# Designing a minibinder for a GrpB family protein

The target is a GrpB family protein from Limimaricola variabilis.

Target sequence: MQDFVLPHDPRWSDLYHAEATAIRAALPGMKIILHHIGSTAIPGIRAKPVIDLLGEDAELRALEDRNGALMALGYEALGAHGIAGRRYFLKSDGAGQRTYHLHVYAVGDPHVARHIAFRDYLRQHPGRAAEYDRLKARLTRGGVSSREAYQSGKAPFIARIEAEALAWSRRK

Starting binder: MLYMKITVPLELDGEEYEMTFTIYKEDDGTYRVVKRVEDSNGNVYEEEETLSPKEVEDFLDRLDGDDNFDFMDYTFDIISQ

Predicted complex (target, then binder):
């Protein structure tokens, strides 16, 4: 695969909504709140075509009892996967390419606020979204030399945007 | 044996941090991942876990994910203890 990130595709929102509907239908009786997060949720930013779903659920233990239902949708349940208080699921297509990441936290977990603020801030600040898009373009020109180089190149910008987004969201 | 090391500067709520992921490949084929956060005052927070080869590939693939979600979430979890 030569194109690491793709221009924003409005069909990503449709993919999110279809998947969110399928998840809710697989979990009857659970009041899981789902959000589309990450760059695929933000116009004007190139992104890997992997849909990030963020879930809020009142009882994560109850969700673990339902892992079989999510596995029937094609998810692999990975538990906390290194982050306490998270339940992480990933879904791949028939060729083994990642297509969906589902991150679930307890309702009111600060991780939820951080992810939503990041998305909402960049949605409402197209100049900052364009900066992020240009950064990704620069870091991927001619291919990605290593995971470390790509992540290290993005991290200061992402950290600054998260701080701005949280400050902005608290003023609402 | 050292397999990979990534160091990322971060800012959360106006405070500066440095997050370091160090991955060691063990003789039994598993991986030991050490997550270290250092704040601007020199305080160090550290967690460690053992991952299978598949779990490491999944971890690294998310670090190659678009918005560094796991870096920020790991930092927040570690410093909130």

All structures here are computed models of binder and target together, so every binding outcome is predicted rather than measured.

## The central loop and its flanking helices

Step 1. What follows from mutating the binder's leucine 63 to alanine, aspartate 66 to leucine and asparagine 68 to threonine?

Prediction: Predicted affinity is lower, and the starting design remains the baseline, the best design so far. Binder Leu63 and Asn68 originally contact target Gln151, while binder Asp66 forms a salt bridge with target Lys136. The variant cannot be placed reliably, and no single mutation can be blamed.

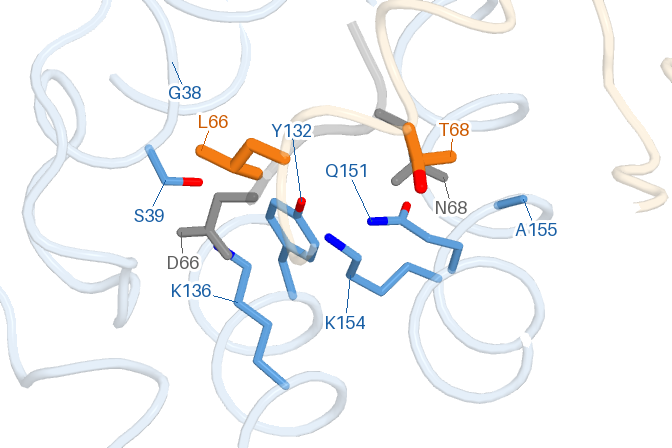
Aspartate 66 to leucine and asparagine 68 to threonine, overlaid on the earlier pose, with old side chains gray, new ones orange and target residues, including Lys136 and Gln151, blue. In every panel, a dashed line is a polar contact in that particular model; a bond that most other predictions lack is treated as absent in the text.

Step 2. What does aspartate 66 to leucine do alone?

Prediction: Predicted affinity is about the same, so the baseline stands. The binder gives up its salt bridge to target Lys136 and hydrogen bonds to target Lys48, Tyr132, Tyr150 and Lys154. Leucine rests against target Asp52 instead, and new packing elsewhere may offset the losses.

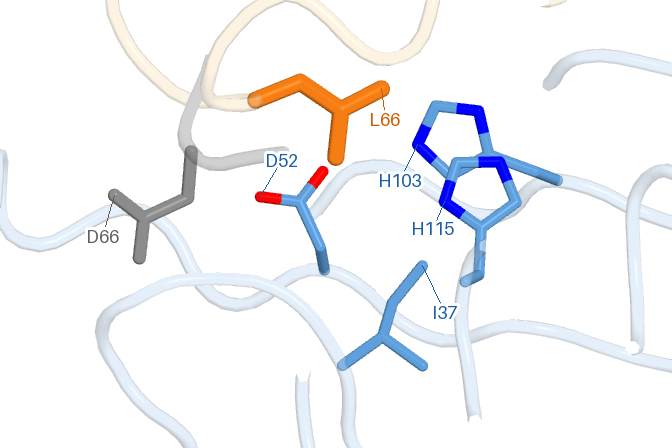
Aspartate 66 to leucine near target Asp52 and His103, with the old binder overlaid on the new pose.

Step 3. How does aspartate 66 to glutamate compare?

Prediction: It is a comparable predicted binder and is not kept. The longer acid trades aspartate's polar network for contact with target Asp52, a like charge. That network appears dispensable in this baseline.

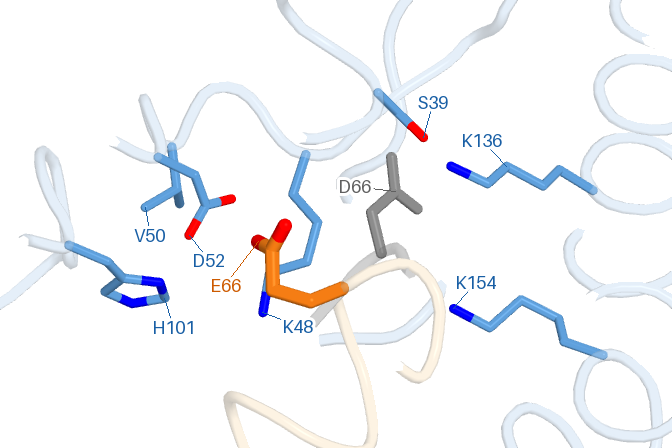
Aspartate 66 to glutamate among target Lys48, Asp52 and Lys136.

Step 4. What about lysine 54 to tyrosine with aspartate 73 to proline?

Prediction: The pair makes a poorer predicted binder, with no dependable placement. The mutations remove the charges that pair with target Glu76 and Arg114, respectively, and the acid that hydrogen-bonds to target Tyr105 and His115. Proline may also distort the binder's second helix.

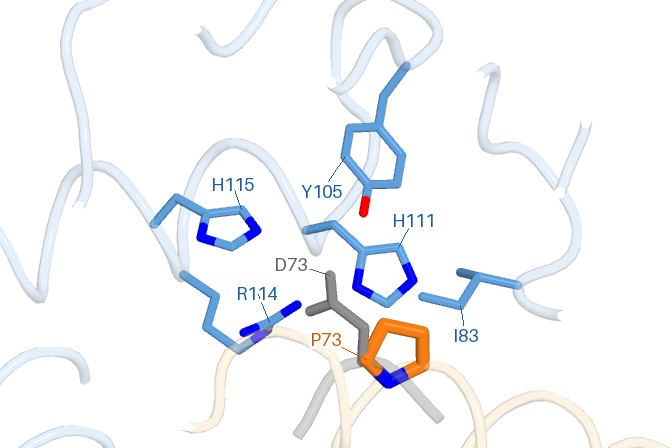
Aspartate 73 to proline beside target Tyr105, Arg114 and His115.

## The first helix and its neighbors

Step 5. What comes of leucine 12 to aspartate and arginine 62 to tyrosine?

Prediction: Predicted affinity is higher, and both mutations enter the baseline. Binder Arg62 sits near the like-charged target Arg86, whereas tyrosine packs against target Arg86, Tyr88 and His103. Exchanging repulsion for aromatic packing is a plausible benefit, and binder position 12 has little target contact either way. Still, the pose shifts and neither mutation is tested alone.

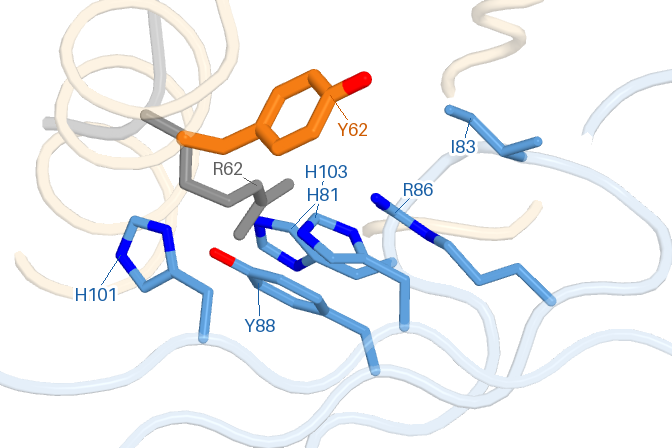
Arginine 62 to tyrosine among target Arg86, Tyr88 and His103.

Step 6. How do lysine 54 to leucine, phenylalanine 59 to tyrosine and isoleucine 78 to valine fare?

Prediction: They give a far poorer predicted binder and are dropped. Leucine cannot keep the salt bridge to target Glu76, tyrosine enlarges a side chain that only grazes target His81, and valine shortens one lying against target Gly82, Ile83 and Ala84. The pose is uncertain, and these effects cannot be separated.

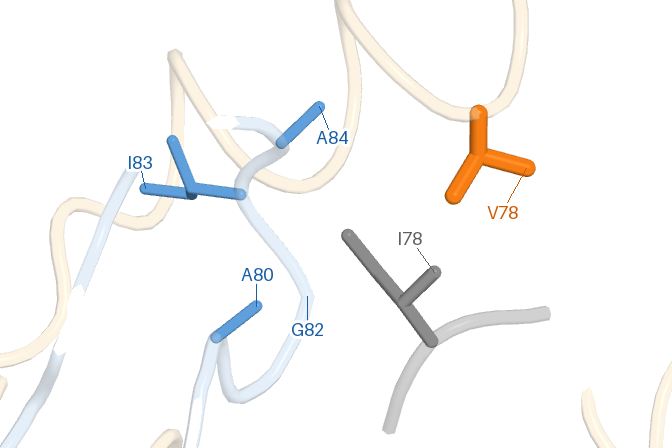
Isoleucine 78 to valine, overlaid on the earlier pose, near target Gly82, Ile83 and Ala84.

Step 7. What happens with aspartate 12 to leucine, glutamate 57 to aspartate and aspartate 67 to phenylalanine?

Prediction: This is a better predicted binder and becomes the baseline. Binder Phe67 lies against target Ile37, Gly38, Asp52, His103 and His115. Meanwhile binder Asp66 takes over the former contacts of Asp67, with target Ser39, Phe118, Tyr132 and Lys136, so the loop seems to gain packing while keeping an acidic anchor. Binder Asp57 pairs with target Arg98 as well as Arg147, and the restored Leu12 makes no steady contact. Credit belongs to the set.

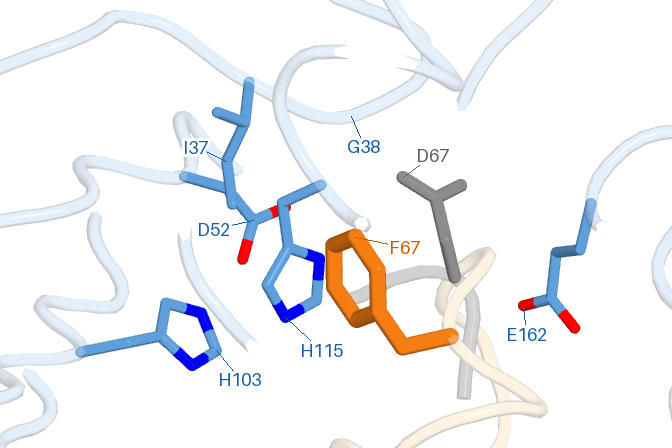
Aspartate 67 to phenylalanine near target Ile37, His103 and His115, with the old binder overlaid on the new pose.

Step 8. What is the effect of leucine 63 to threonine?

Prediction: Predicted affinity is far lower, so leucine stays. It packs against target Gln151, while the variant has no trustworthy pose. Threonine is shorter, polar and branched near the backbone, which may cost both packing and helix stability.

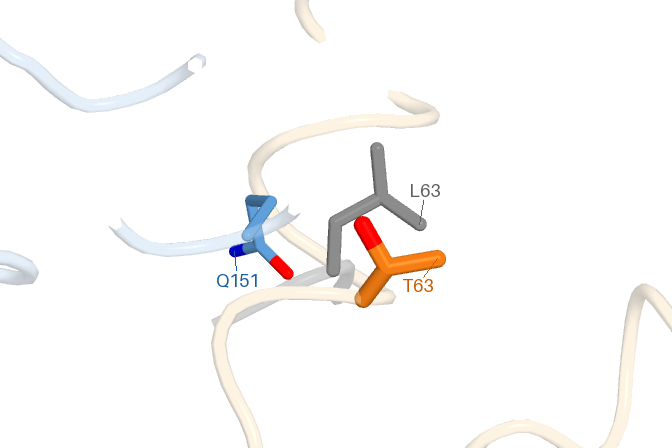
Leucine 63 to threonine beside target Gln151.

Step 9. What about methionine 4 to aspartate with leucine 63 to valine?

Prediction: The result is a poorer predicted binder, and the baseline holds. Binder position 4 exchanges packing against target Glu148 for a salt bridge to target Arg147. Binder Val63 makes a backbone hydrogen bond to target Gln151 but lacks leucine's packing, and the first strand loses contact with target Ser152 and Ala155. The added charge pair apparently does not compensate.

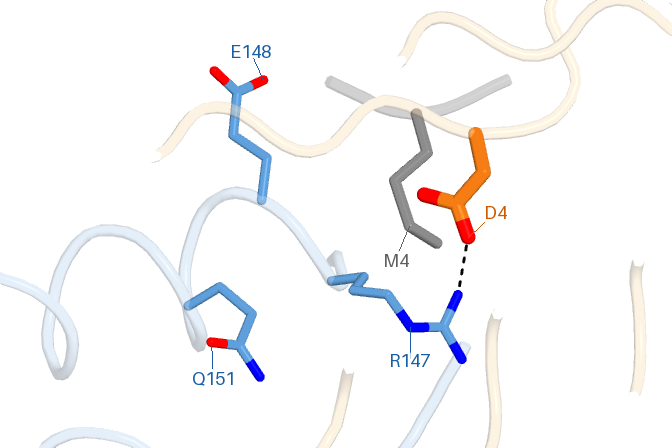
Methionine 4 to aspartate near target Arg147 and Glu148.

## Around the loop and the second helix

Step 10. What follows from aspartate 66 to phenylalanine, phenylalanine 67 to asparagine and asparagine 68 to tryptophan?

Prediction: Predicted affinity is much lower, and none is kept. The binder loses the acid facing target Lys136, the ring against target His103 and the amide bonded to target Ala155. Without a reliable model of the complex, each loss's share is unknown.

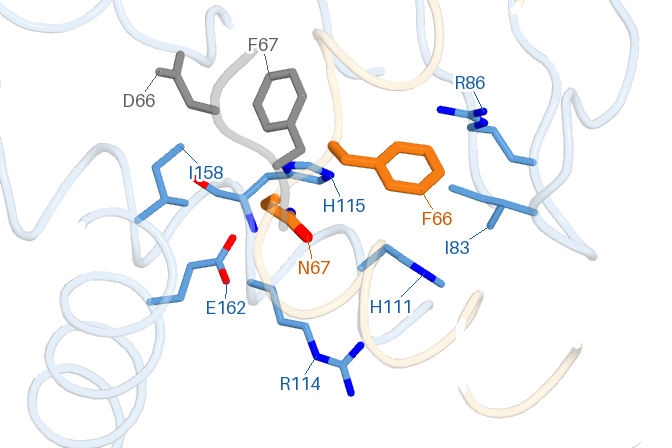
Aspartate 66 to phenylalanine and phenylalanine 67 to asparagine, overlaid on the earlier pose, with target Arg114, His115 and Ile158.

Step 11. What does tyrosine 74 to glutamine do?

Prediction: It makes a far better predicted binder, the new baseline. Tyrosine hydrogen-bonds to the backbone of target His81 and leans on target Gly82, which glutamine scarcely reaches. Binder Asp66 gains packing against target Ser39, while some packing elsewhere disappears. Removing a bulky ring may ease the fit, but the contacts do not explain so large a gain.

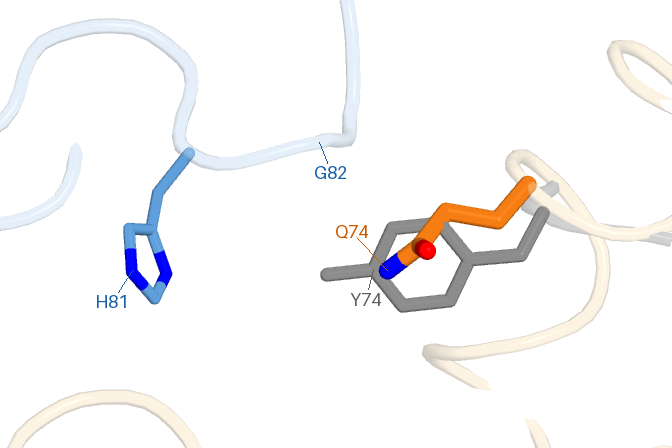
Tyrosine 74 to glutamine beside target His81 and Gly82.

Step 12. How does aspartate 66 to serine fare?

Prediction: Predicted affinity is far lower, so aspartate stays. It now hydrogen-bonds to target Ser39 and Tyr132 and pairs with target Lys136. Short, neutral serine probably cannot sustain this network, though its pose is unresolved. The tolerance in steps 2 and 3 may reflect the neighboring binder Asp67, which this baseline lacks.

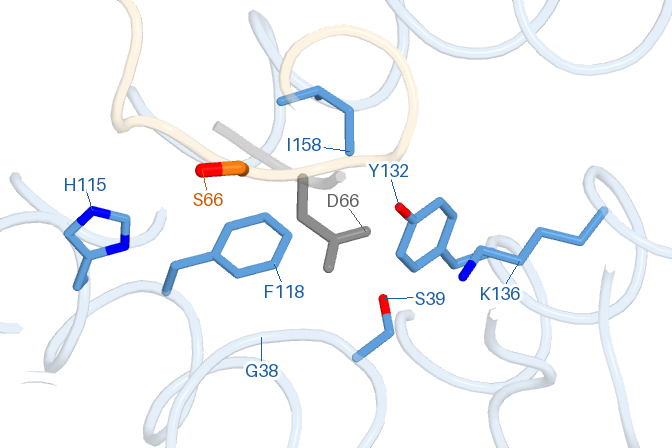
Aspartate 66 to serine among target Ser39, Tyr132 and Lys136.

Step 13. What comes of aspartate 58 to asparagine, leucine 63 to tyrosine and aspartate 73 to arginine?

Prediction: A much poorer predicted binder results, with no convincing placement, and is set aside. In the baseline, binder Asp58 pairs with target Arg98, binder Leu63 meets target Gln151, and binder Asp73 hydrogen-bonds to target His111. Losing acids against an arginine-rich surface may hurt, as may the added bulk.

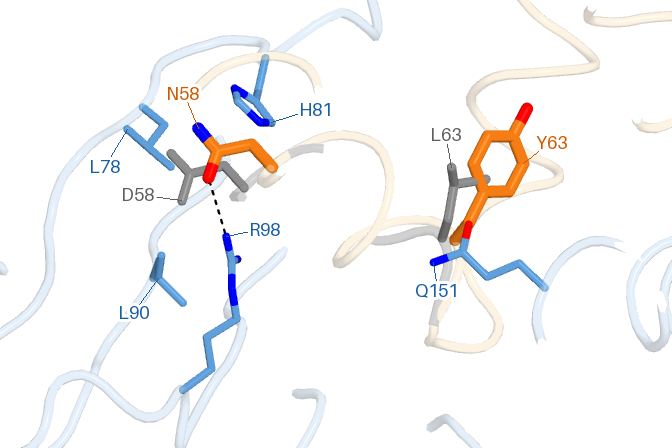
Aspartate 58 to asparagine and leucine 63 to tyrosine, with target Leu78, Arg98 and Gln151.

Step 14. What is the effect of asparagine 68 to leucine?

Prediction: The baseline stands, since predicted affinity is far lower. Leucine still packs against target Ala155 and Ile158, but cannot hydrogen-bond to the Ala155 backbone as the amide does. Backbone hydrogen bonds from binder positions 68 and 69 to target Glu162 also vanish. Asparagine may position the start of this helix in a way that packing alone cannot.

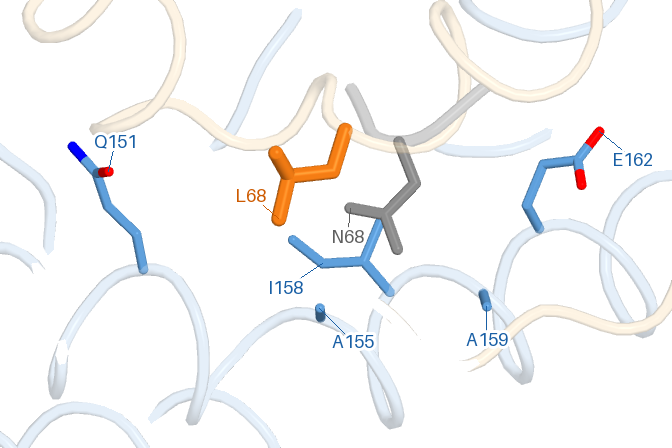
Asparagine 68 to leucine near target Ala155, Ile158 and Glu162.

## The first strand and the loop region

Step 15. How do lysine 5 to tyrosine, leucine 12 to methionine and phenylalanine 69 to proline compare?

Prediction: Together they make a far poorer predicted binder and are discarded. Binder Lys5 bonds to target Glu148 through its own backbone, and binder Leu12 only brushes target Arg114. Binder Phe69 packs against target His111 and Arg114, and its backbone bonds to target Glu162. Proline lacks both an aromatic ring and a backbone NH, making it a suspect, but it is not tested alone and the pose is uncertain.

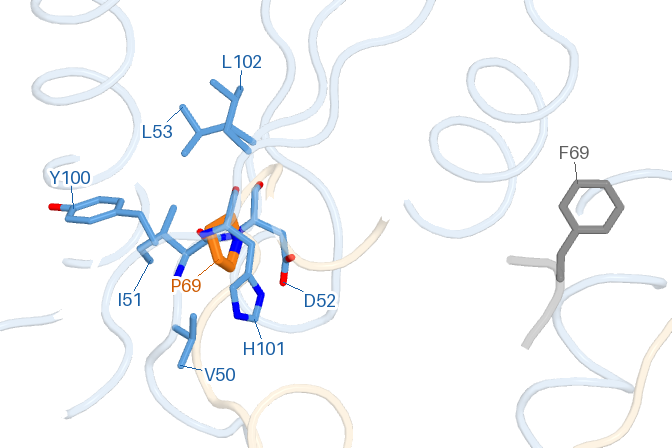
Phenylalanine 69 to proline, overlaid on the earlier pose, with target Val50, Asp52 and His101.

Step 16. What happens with aspartate 64 to tyrosine and phenylalanine 67 to asparagine?

Prediction: Predicted affinity is much lower, and neither is adopted. Tyrosine cannot reproduce the salt bridges from binder Asp64 to target Lys48 and Arg147, and the loop loses its ring at the same time. No settled pose emerges, and either loss could matter.

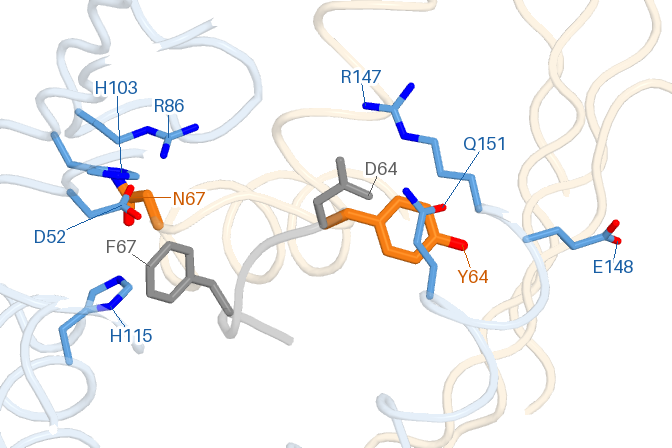
Aspartate 64 to tyrosine and phenylalanine 67 to asparagine, overlaid on the earlier pose, with target His103, Arg147 and Gln151.

Step 17. What does phenylalanine 67 to aspartate do alone?

Prediction: This reversion is a far poorer predicted binder, so phenylalanine stays. Aspartate offers little surface for target Ile37, His103 and His115, and could repel target Asp52. Although the variant's placement is unclear, the single mutation supports an important role for the ring in this baseline.

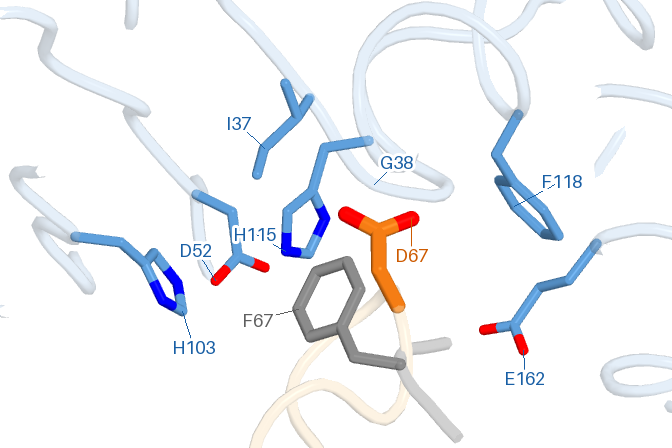
Phenylalanine 67 to aspartate, overlaid on the earlier pose, near target Ile37, Asp52 and His115.

Step 18. What about proline 9 to phenylalanine?

Prediction: Predicted affinity is far lower, and proline is retained. Both side chains touch target Ala155 and Pro156, but only proline also meets target Ala159. Binder Asp66 and Asn68 lose packing against target Ser39 and Ala155, respectively, suggesting that the larger ring disturbs the fit beyond the strand.

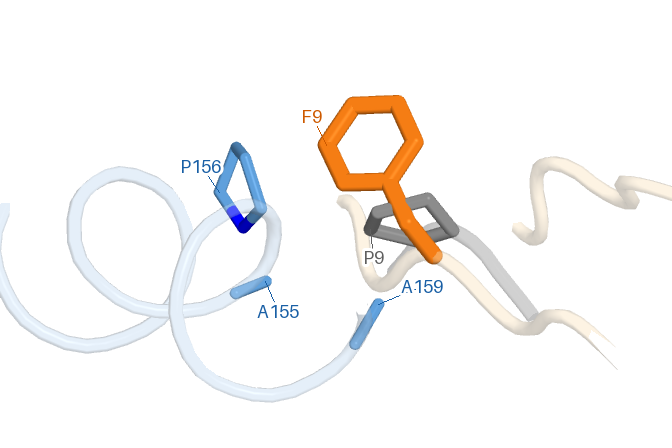
Proline 9 to phenylalanine beside target Ala155, Pro156 and Ala159.

## The whole interface

The best design is the baseline from step 11, a far better predicted binder than the start, with a confidently modeled interface. It carries glutamate 57 to aspartate, arginine 62 to tyrosine, aspartate 67 to phenylalanine and tyrosine 74 to glutamine.

Final binder: MLYMKITVPLELDGEEYEMTFTIYKEDDGTYRVVKRVEDSNGNVYEEEETLSPKEVDDFLDYLDGDFNFDFMDQTFDIISQ

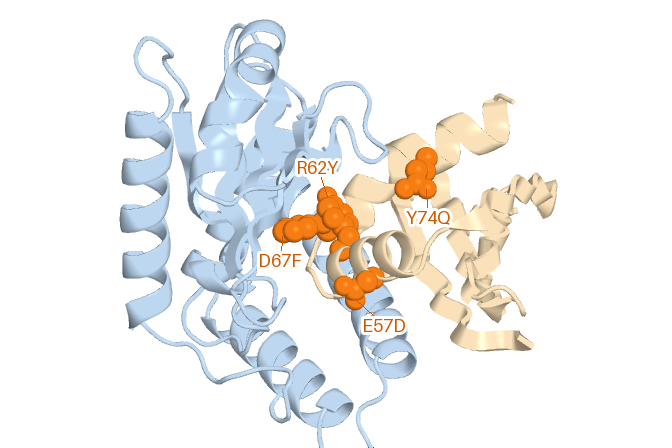
The final complex, with the target pale blue, the binder pale orange and side chains that differ from the start as orange spheres.

The predictions favor a binder loop with an acid at position 66, facing target Ser39, Tyr132 and Lys136, and an aromatic ring at 67, against target Ile37, His103 and His115. Along the target helix spanning Gln151 to Glu162, they favor the binder's hydrophobic Leu63, hydrogen-bonding Asn68 and compact Pro9. Glutamine is preferred to tyrosine at binder position 74.

With support only from combined mutations, they also favor binder Tyr62 beside target Arg86, and acids at binder positions 57, 58 and 64 facing the target's Lys48, Arg98 and Arg147. They argue against shrinking position 63, stripping the loop of its acid or ring, replacing the amide at 68 with a hydrophobic group, adding bulk at 9 and, less certainly, putting proline in the second helix.